# Nanobody variants against a DUF357 domain-containing protein

The target was a DUF357 domain-containing protein from the TACK group.

Target sequence: MEADLVRRGLEELIRSIDLELAKTEVRLTAIAEKFGLSSWKELENFFKRGIDNPEIDLAWAEYCYLKDRRESLLKDRERAFQLLSRG

Starting nanobody, numbered sequentially along the chain: EVQLLESGGGEVQPGGSLRLSCAASGFDIFFSMMSWYRQAPGKQREWVSTIIARYITNYAESVKGRFTISRDNAKNTLYLQMSSLRAEDTAVYYCAKGKPTEPPYVAPESDVDYWGQGTLVTVKP

Predicted starting complex, target first:
């Protein structure tokens, strides 16, 4: 009974994390599209090119936020899966 | 492994200047929200300055116009240039990597993920 409650709790946590990951990646994609990039994975090279533009600097700050959030969510997801697989 | 190593502290006369450095490893400071904090003896640790993106900076009112935060991405190093130092600036100064926030990019201490060990700045009476 307690093990089943813990299992359902972990499964619900993973679903919540996947929703937040999807929202995060939509925002990352929107930034990339704003600057004509085909993937948000191109953003770091784009920002490093040194263009001094206030809109780019604000997008860069938002990218830093989203990158950090995505990394945290992925770590939490992996931990939840490890706990779930132990059983 | 994230590591933050501060240096550049020391004793200075009032009105003097110091430049603090924080060598970062295990992550790219260029895409991080980086901050300086300080803790005077017997006081709570307080936020000093934050930098994010290329040039977005913010400063505590007590240091505006006297301190400048900057970084060198080739060396992955954060700096705090301190000028017009006063006795009340005496503290242990900490480099911090925090969770990036929405504007105005003030770094609450509760959002700091990693701290350096600190470097002591003493401004003589």
């Amino acid at each position: 009974m307690e093990a089943d409650l813990v299992r359902r709790g972990l499964e619900e946590l993973i679903r919540s994390i996947d929703l937040e990951l999807a929202k995060t990646e939509v925002r990352l994609t929107a930034i990339a599209e704003k600057f004509g990039l085909s993937s948000w994975k191109e953003l770091e090279n784009f920002f490093k090119r040194g263009i001094d533009n206030p809109e780019i600097d604000l997008a860069w700050a938002e990218y830093c936020y989203l990158k950090d959030r995505r990394e945290s969510l992925l770590k939490d997801r992996e931990r939840a899966f490890q706990l779930l697989s132990r059983g | 492994e994230v590591q933050l190593l501060e240096s550049g502290g020391g004793e200075v006369q009032p009105g003097g200047s110091l430049r603090l450095s924080c060598a970062a490893s295990g992550f790219d400071i260029f895409f991080s929200m980086m901050s300086w904090y300080r803790q005077a003896p017997g006081k709570q640790r307080e936020w000093v300055s934050t930098i994010i993106a290329r040039y977005i900076t913010n400063y505590a009112e007590s240091v505006k116009g006297r301190f400048t935060i900057s970084r060198d991405n080739a060396k992955n190093t954060l700096y705090l240039q301190m000028s017009s130092l006063r006795a009340e600036d005496t503290a242990v100064y900490y480099c911090a990597k925090g969770k990036p926030t929405e504007p105005p990019y003030v770094a609450p201490e509760s959002d700091v993920d990693y701290w350096g060990q600190g470097t002591l700045v003493t401004v003589k009476p």

Every structure and binding outcome below was computed rather than measured.

## 1. Y55R

Tyr55, in the binder's CDR2, lay against target Asp52 and hydrogen-bonded through its backbone to target Asp57. Arginine gave a large predicted gain, and this candidate became the parent sequence. Arg55 formed a salt bridge with Asp52, while neighboring Arg54 shifted its hydrogen bonding to the backbone of target Gly50 and Ile51. A positive charge probably suited this acidic patch better than a neutral ring.

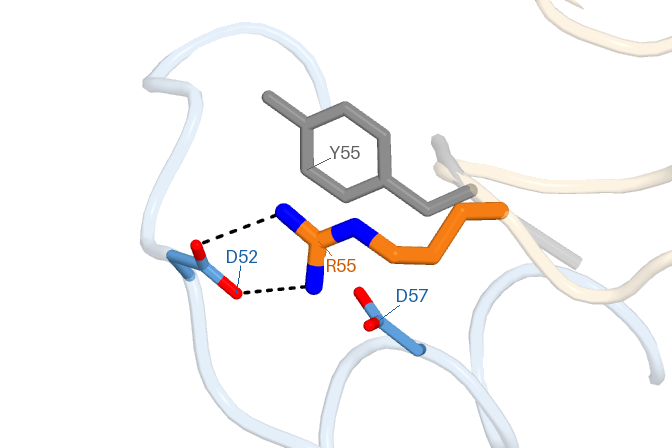
Y55R, with the old side chain in gray, the new one in orange, and target Asp52 and Asp57 in blue. These views use one predicted model apiece and draw its polar contacts as dashes; the text counts only contacts that most of the models share.

## 2. R54G

Binder Arg54 hydrogen-bonded to the target's loop backbone at Gly50 and Ile51, formed salt bridges with Asp52 and Asp57, and rested on Trp60. Glycine caused a large predicted loss. Gly54 only grazed Asp57 and Trp60, which suggested that the missing side chain had anchored CDR2 to both the loop and the adjoining helix.

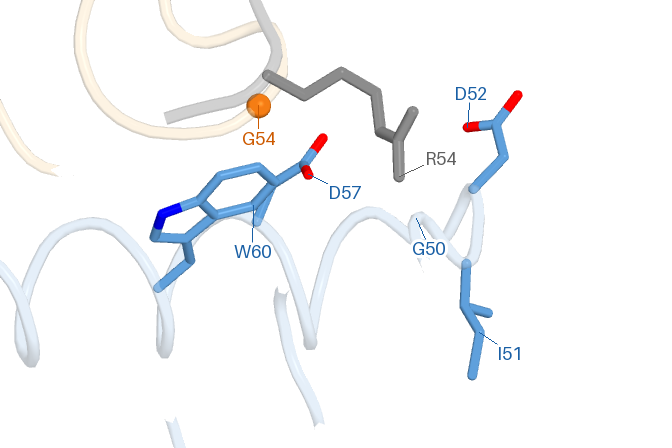
R54G with target Gly50, Ile51, Asp52, Asp57 and Trp60.

## 3. R54V+E102V

This candidate replaced both Arg54, at the acidic patch, and CDR3 residue Glu102, which paired with target Arg27 and touched target Tyr65. The predicted loss was large. No reliable binding pose emerged, so new contacts could not be assigned, and this candidate alone did not separate the mutations.

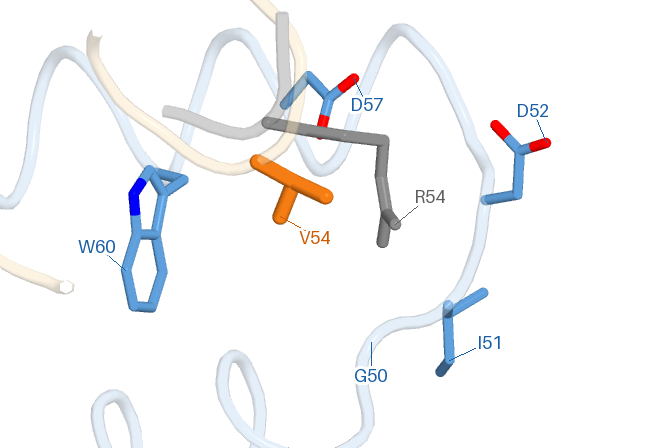
R54V with target Gly50, Ile51, Asp52, Asp57 and Trp60.

## 4. A53G

Ala53 of CDR2 sat against Trp60 and Ala61 on a target helix. Removing its methyl group produced a large predicted loss. Gly53 made only marginal contact, and the salt bridges from binder Asp28 to target Lys48 and from binder Arg54 to target Asp57 disappeared, although binder Arg55 picked up Asp57. Poorer packing and a more flexible loop were plausible causes.

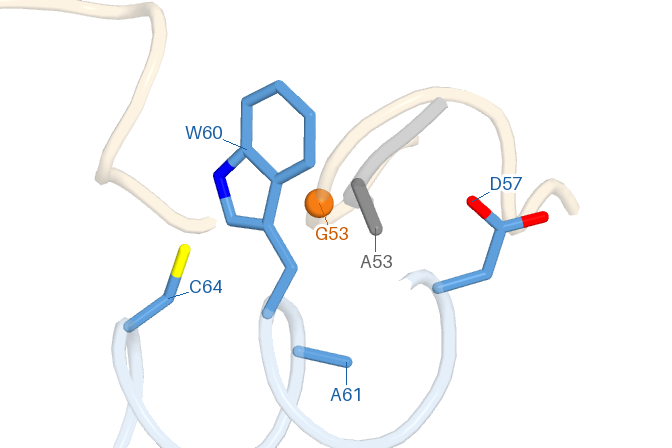
A53G with target Asp57, Trp60, Ala61 and Cys64.

## 5. Y105F

Tyr105 of CDR3 touched target Ala61. Phenylalanine left predicted binding about the same and was not kept. Phe105 had no stable target contact, but binder Pro103 reached target Ala61 and Glu62, and binder Lys99 hydrogen-bonded to target Ser72. Some CDR1 and CDR2 contacts lapsed. On balance, the hydroxyl appeared dispensable.

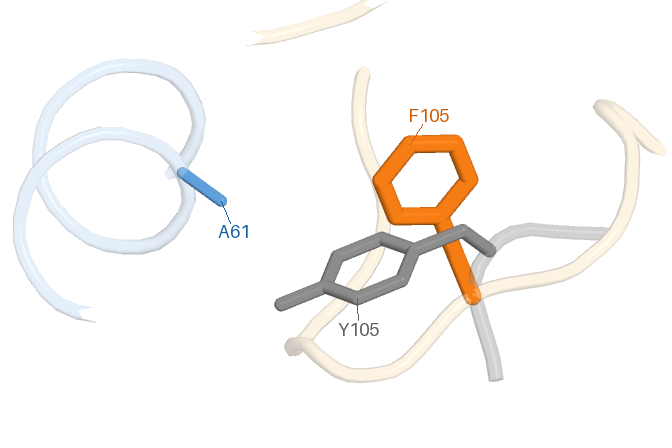
Y105F with target Ala61.

## 6. D28L

Asp28 of CDR1 formed a salt bridge with target Lys48. A predicted loss followed its mutation to leucine. Leu28 found no lasting partner, and binder Arg54 lost its salt bridge with target Asp57. A hydrophobic side chain was probably a poor match for the charged surroundings.

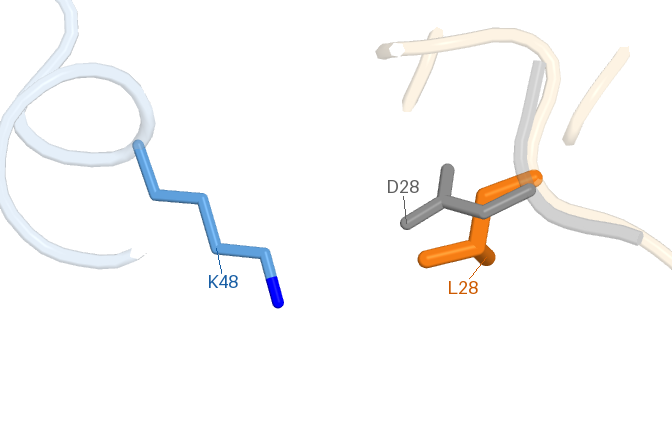
D28L with target Lys48.

## 7. A53M

Methionine replaced binder Ala53, whose methyl group met target Trp60 and Ala61. The result was a large predicted loss, and the complex could not be modelled reliably. Together with the glycine result, this suggested a tight space that accommodated a methyl group but not a long side chain.

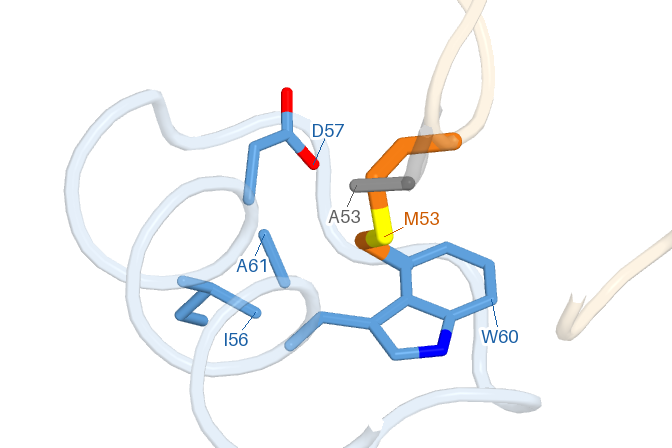
A53M with target Ile56, Asp57, Trp60 and Ala61.

## 8. R54H

Binder Arg54, which linked the target's Gly50 to Asp52 loop with Asp57 and Trp60, was changed to histidine. This brought a large predicted loss. His54 touched Trp60 and made a backbone hydrogen bond to Asp57, but the loop contacts and salt bridges were gone. Histidine, shorter and mostly neutral, probably lacked the reach and charge to maintain them.

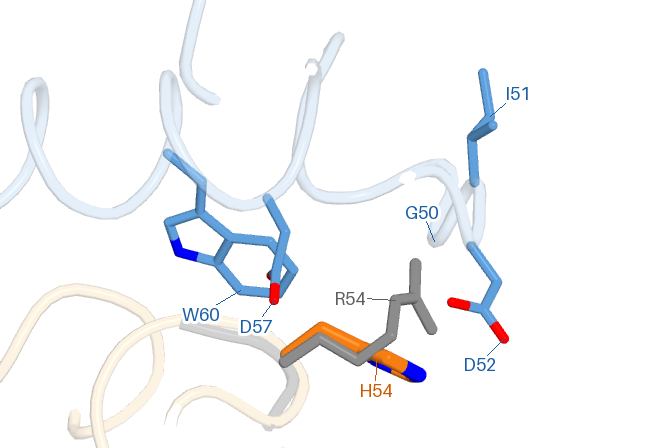
R54H with target Gly50, Ile51, Asp52, Asp57 and Trp60.

## 9. R55G+P100Q

In the parent sequence, Arg55 paired with target Asp52, and Pro100 of CDR3 nestled against target Cys64, Tyr65 and Asp68. Mutating both led to a large predicted loss, with no dependable pose. Removal of the charge, disruption of the proline's packing, or both could have been responsible.

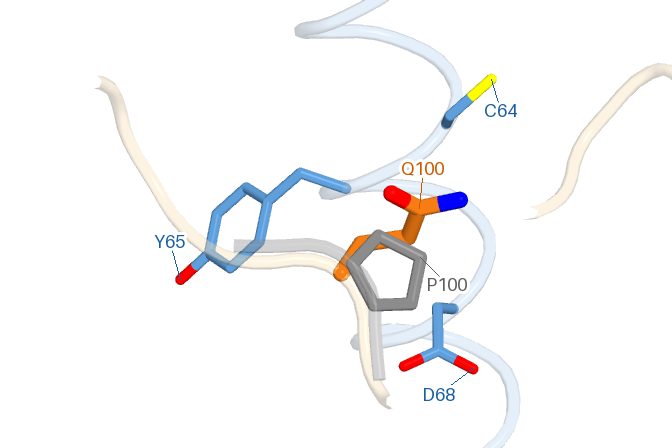
P100Q with target Cys64, Tyr65 and Asp68.

## 10. K99R+P108R

Both mutations lay in CDR3, where Lys99 only brushed target Asp68 and Pro108 had no consistent target contact. The pair yielded a predicted gain and joined Y55R in the parent sequence. Arg99 lay against Asp68, formed a salt bridge with it and hydrogen-bonded to target Ser72, whereas Arg108 stayed unengaged. The contacts pointed to the broad guanidinium group of Arg99 as the likely cause, but neither mutation was tested alone.

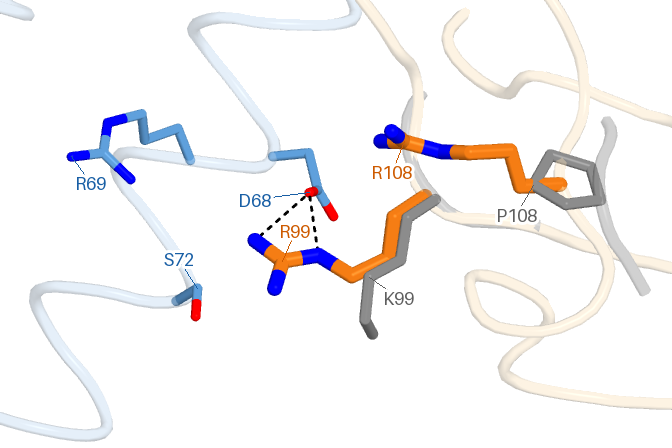
K99R+P108R with target Asp68, Arg69 and Ser72.

## 11. P103N

Pro103 of CDR3 had no persistent contact with the target. The prediction was essentially unchanged with asparagine, so proline stayed. Asn103 also lacked a partner. Nearby additions, including a hydrogen bond from binder Glu102 to target Tyr65, may have offset the contacts that binder Arg54 lost with the target loop.

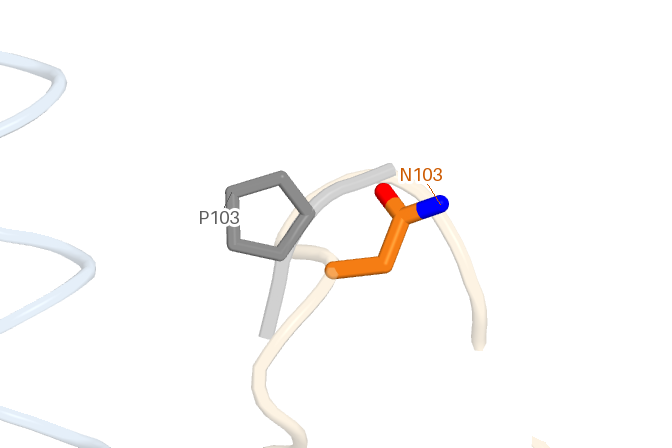
P103N, with no target residue close enough to be drawn.

## 12. Y105L

Leucine took the place of binder Tyr105, which rested on target Ala61. The candidate showed a predicted loss. Leu105 still touched Ala61, but other contacts lapsed, including that of binder Ile56 with target Leu58. Because phenylalanine had been tolerated, an aromatic ring here may have mattered more for supporting the binder's loops than for touching Ala61.

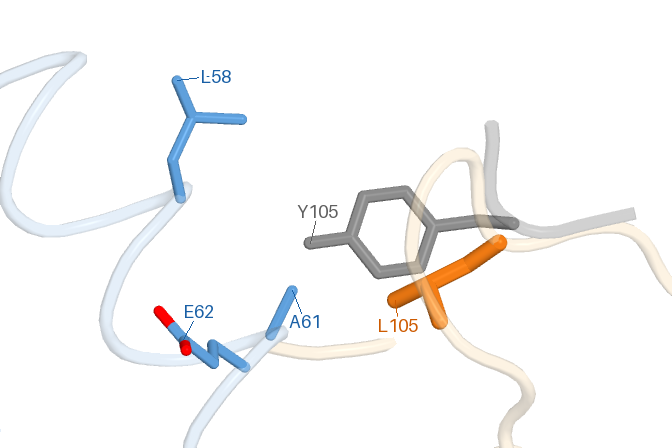
Y105L with target Leu58, Ala61 and Glu62.

## 13. F31S+R54K

Phe31 of CDR1 lay among target Glu44, Phe47, Lys48, Trp60, Tyr63 and Cys64, while binder Arg54 held the target loop and Trp60. The double mutation gave a predicted loss. Ser31 hydrogen-bonded to target Lys67 in place of the ring's broad packing. Lys54 contacted target Gly50, Asp57 and Trp60 but formed no salt bridge. Either change could have accounted for the result.

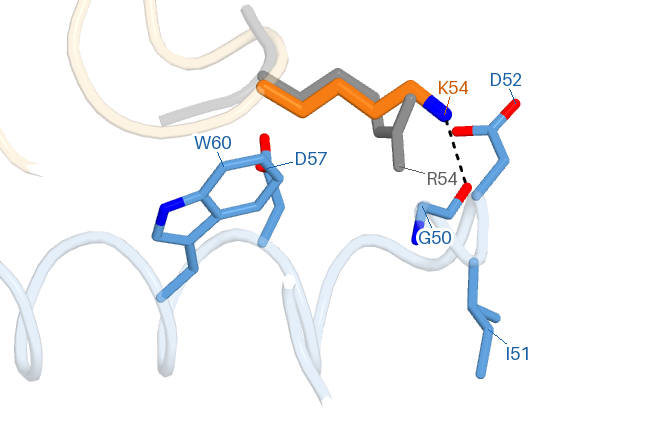
R54K with target Gly50, Ile51, Asp52, Asp57 and Trp60.

## 14. I29F

Ile29 of CDR1 made no regular contact with the target. Phenylalanine produced a predicted gain and was carried into the parent sequence. Phe29 did not engage the target either, and binder Asp28 exchanged its salt bridge with target Lys48 for a position near the like-charged target Glu44. The contacts did not explain the gain, though an effect on CDR1 shape was possible.

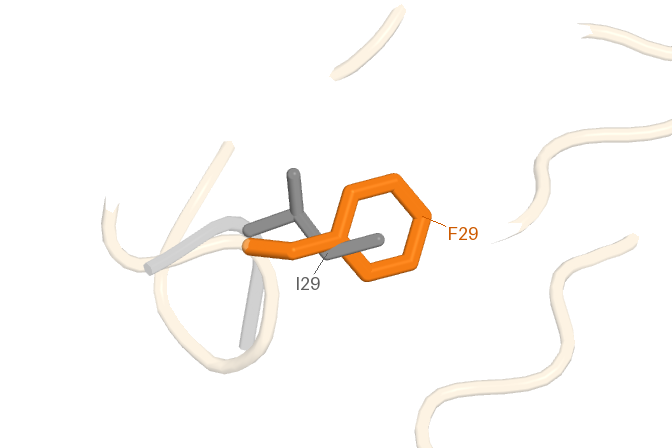
I29F, with no target residue close enough to be drawn.

## 15. P100R

Binder Pro100 fitted against target Cys64, Tyr65 and Asp68. With arginine there, the predicted loss was large. Arg100 made no stable contact, and neighboring Arg99 lost its hold on target Asp68 and Ser72. The compact, rigid proline probably both covered the helix surface and positioned its neighbor.

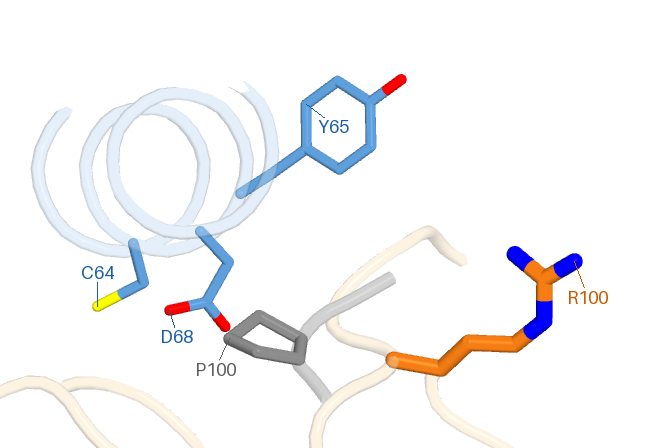
P100R with target Cys64, Tyr65 and Asp68.

## 16. D28W

Binder Asp28, now close to target Glu44, was mutated to tryptophan. A large predicted loss resulted. Trp28 leaned on target Lys48, and binder Phe31 lost contact with target Lys67. Since the parent sequence already lacked the Lys48 salt bridge, hydrophobic bulk at this charged site was a likelier common cause for the leucine and tryptophan results.

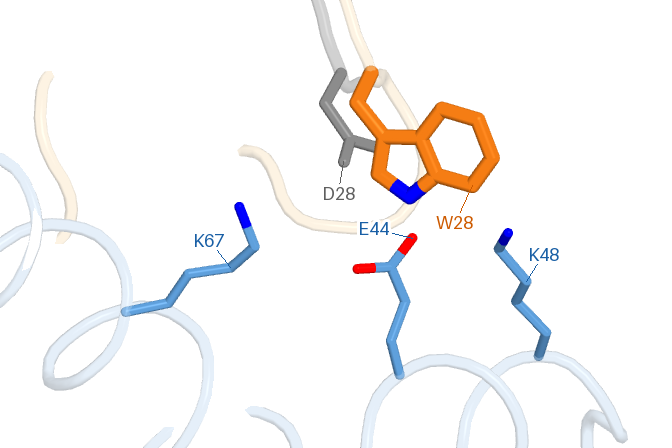
D28W with target Glu44, Lys48 and Lys67.

## 17. R54Y

Tyrosine was substituted for binder Arg54, which engaged target Gly50, Ile51, Asp52, Asp57 and Trp60. The outcome was a predicted loss. Tyr54 lay against Asp52 and Trp60 and made a backbone hydrogen bond to Asp57, while binder Arg55 lost its salt bridge with Asp57. Aromatic packing apparently could not replace arginine's charge and hydrogen bonds to the loop.

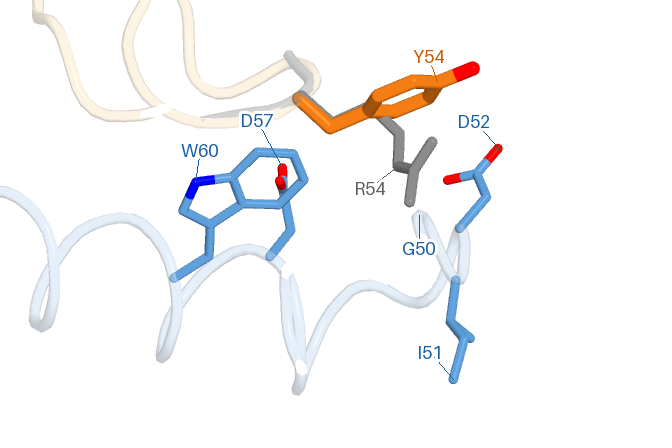
R54Y with target Gly50, Ile51, Asp52, Asp57 and Trp60.

## 18. E102V

Binder Glu102 formed a salt bridge with target Arg27 and touched target Tyr65. Valine made no appreciable difference to predicted binding and was not retained. Val102 kept the Tyr65 contact, so the salt bridge seemed to contribute little. This implicated R54V in the loss seen with candidate 3, although the parent sequences differed.

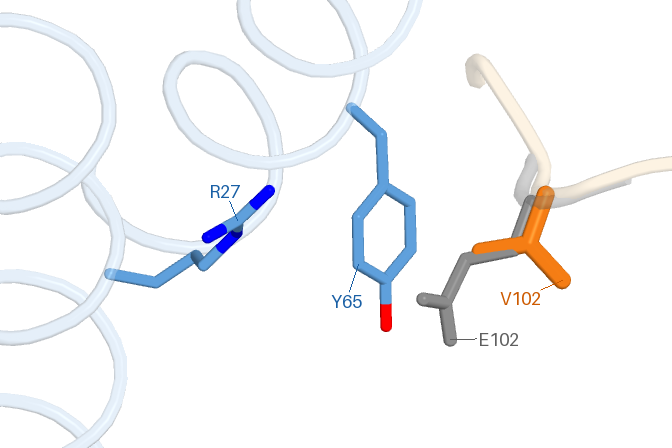
E102V with target Arg27 and Tyr65.

## 19. R54T

Binder Arg54, spanning the target loop, Asp57 and Trp60, was shortened to threonine. This registered as a predicted loss. Thr54 hydrogen-bonded to target Asp57 through its side chain and backbone, but the loop and Trp60 contacts were absent, and binder Arg55 lost its Asp57 salt bridge. A short, neutral side chain probably could satisfy only part of the site.

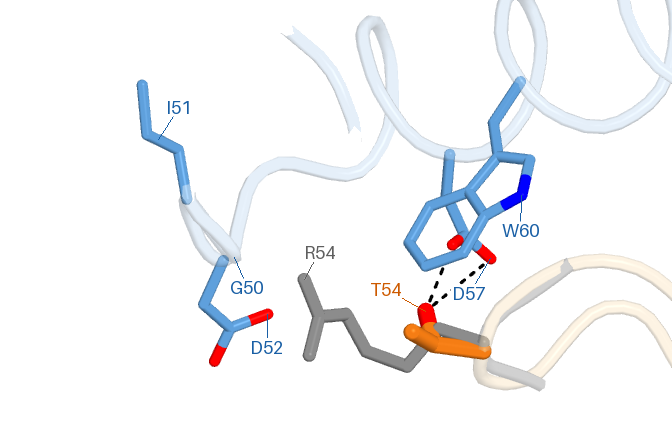
R54T with target Gly50, Ile51, Asp52, Asp57 and Trp60.

## Final design and target preferences

Candidate 14, carrying I29F+Y55R+K99R+P108R, ranked best overall, with a large predicted gain over the start and a confidently modelled interface.

Final sequence: EVQLLESGGGEVQPGGSLRLSCAASGFDFFFSMMSWYRQAPGKQREWVSTIIARRITNYAESVKGRFTISRDNAKNTLYLQMSSLRAEDTAVYYCAKGRPTEPPYVARESDVDYWGQGTLVTVKP

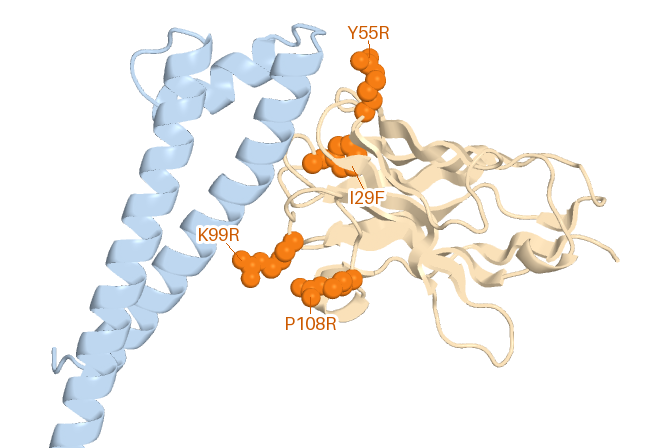
The final complex, with the target in pale blue, the binder in pale orange, and side chains that differ from the start as orange spheres.

The predictions favored a closely packed center flanked by positive charge. In the center, binder Phe30 and Phe31 covered the target surface around Phe47, Lys48 and Trp60, while binder Ile52, Ala53, Ile56 and Pro100 lined the target helix from Asp57 to Asp68. Of these, only Ala53 and Pro100 were mutated alone, and both were preferred to every replacement tried. On one flank, binder Arg54 and Arg55 met target Asp52 and Asp57, with Arg54 also bonding to the loop backbone. On the other, binder Arg99 met target Asp68 and Ser72.

The predictions also favored aromatic residues at binder positions 29 and 105, despite little direct contact, and tolerated the changes at 102 and 103. They disfavored every tested replacement of Arg54, a smaller or much larger residue at 53, hydrophobic bulk at 28, and added positive charge at the expense of Pro100.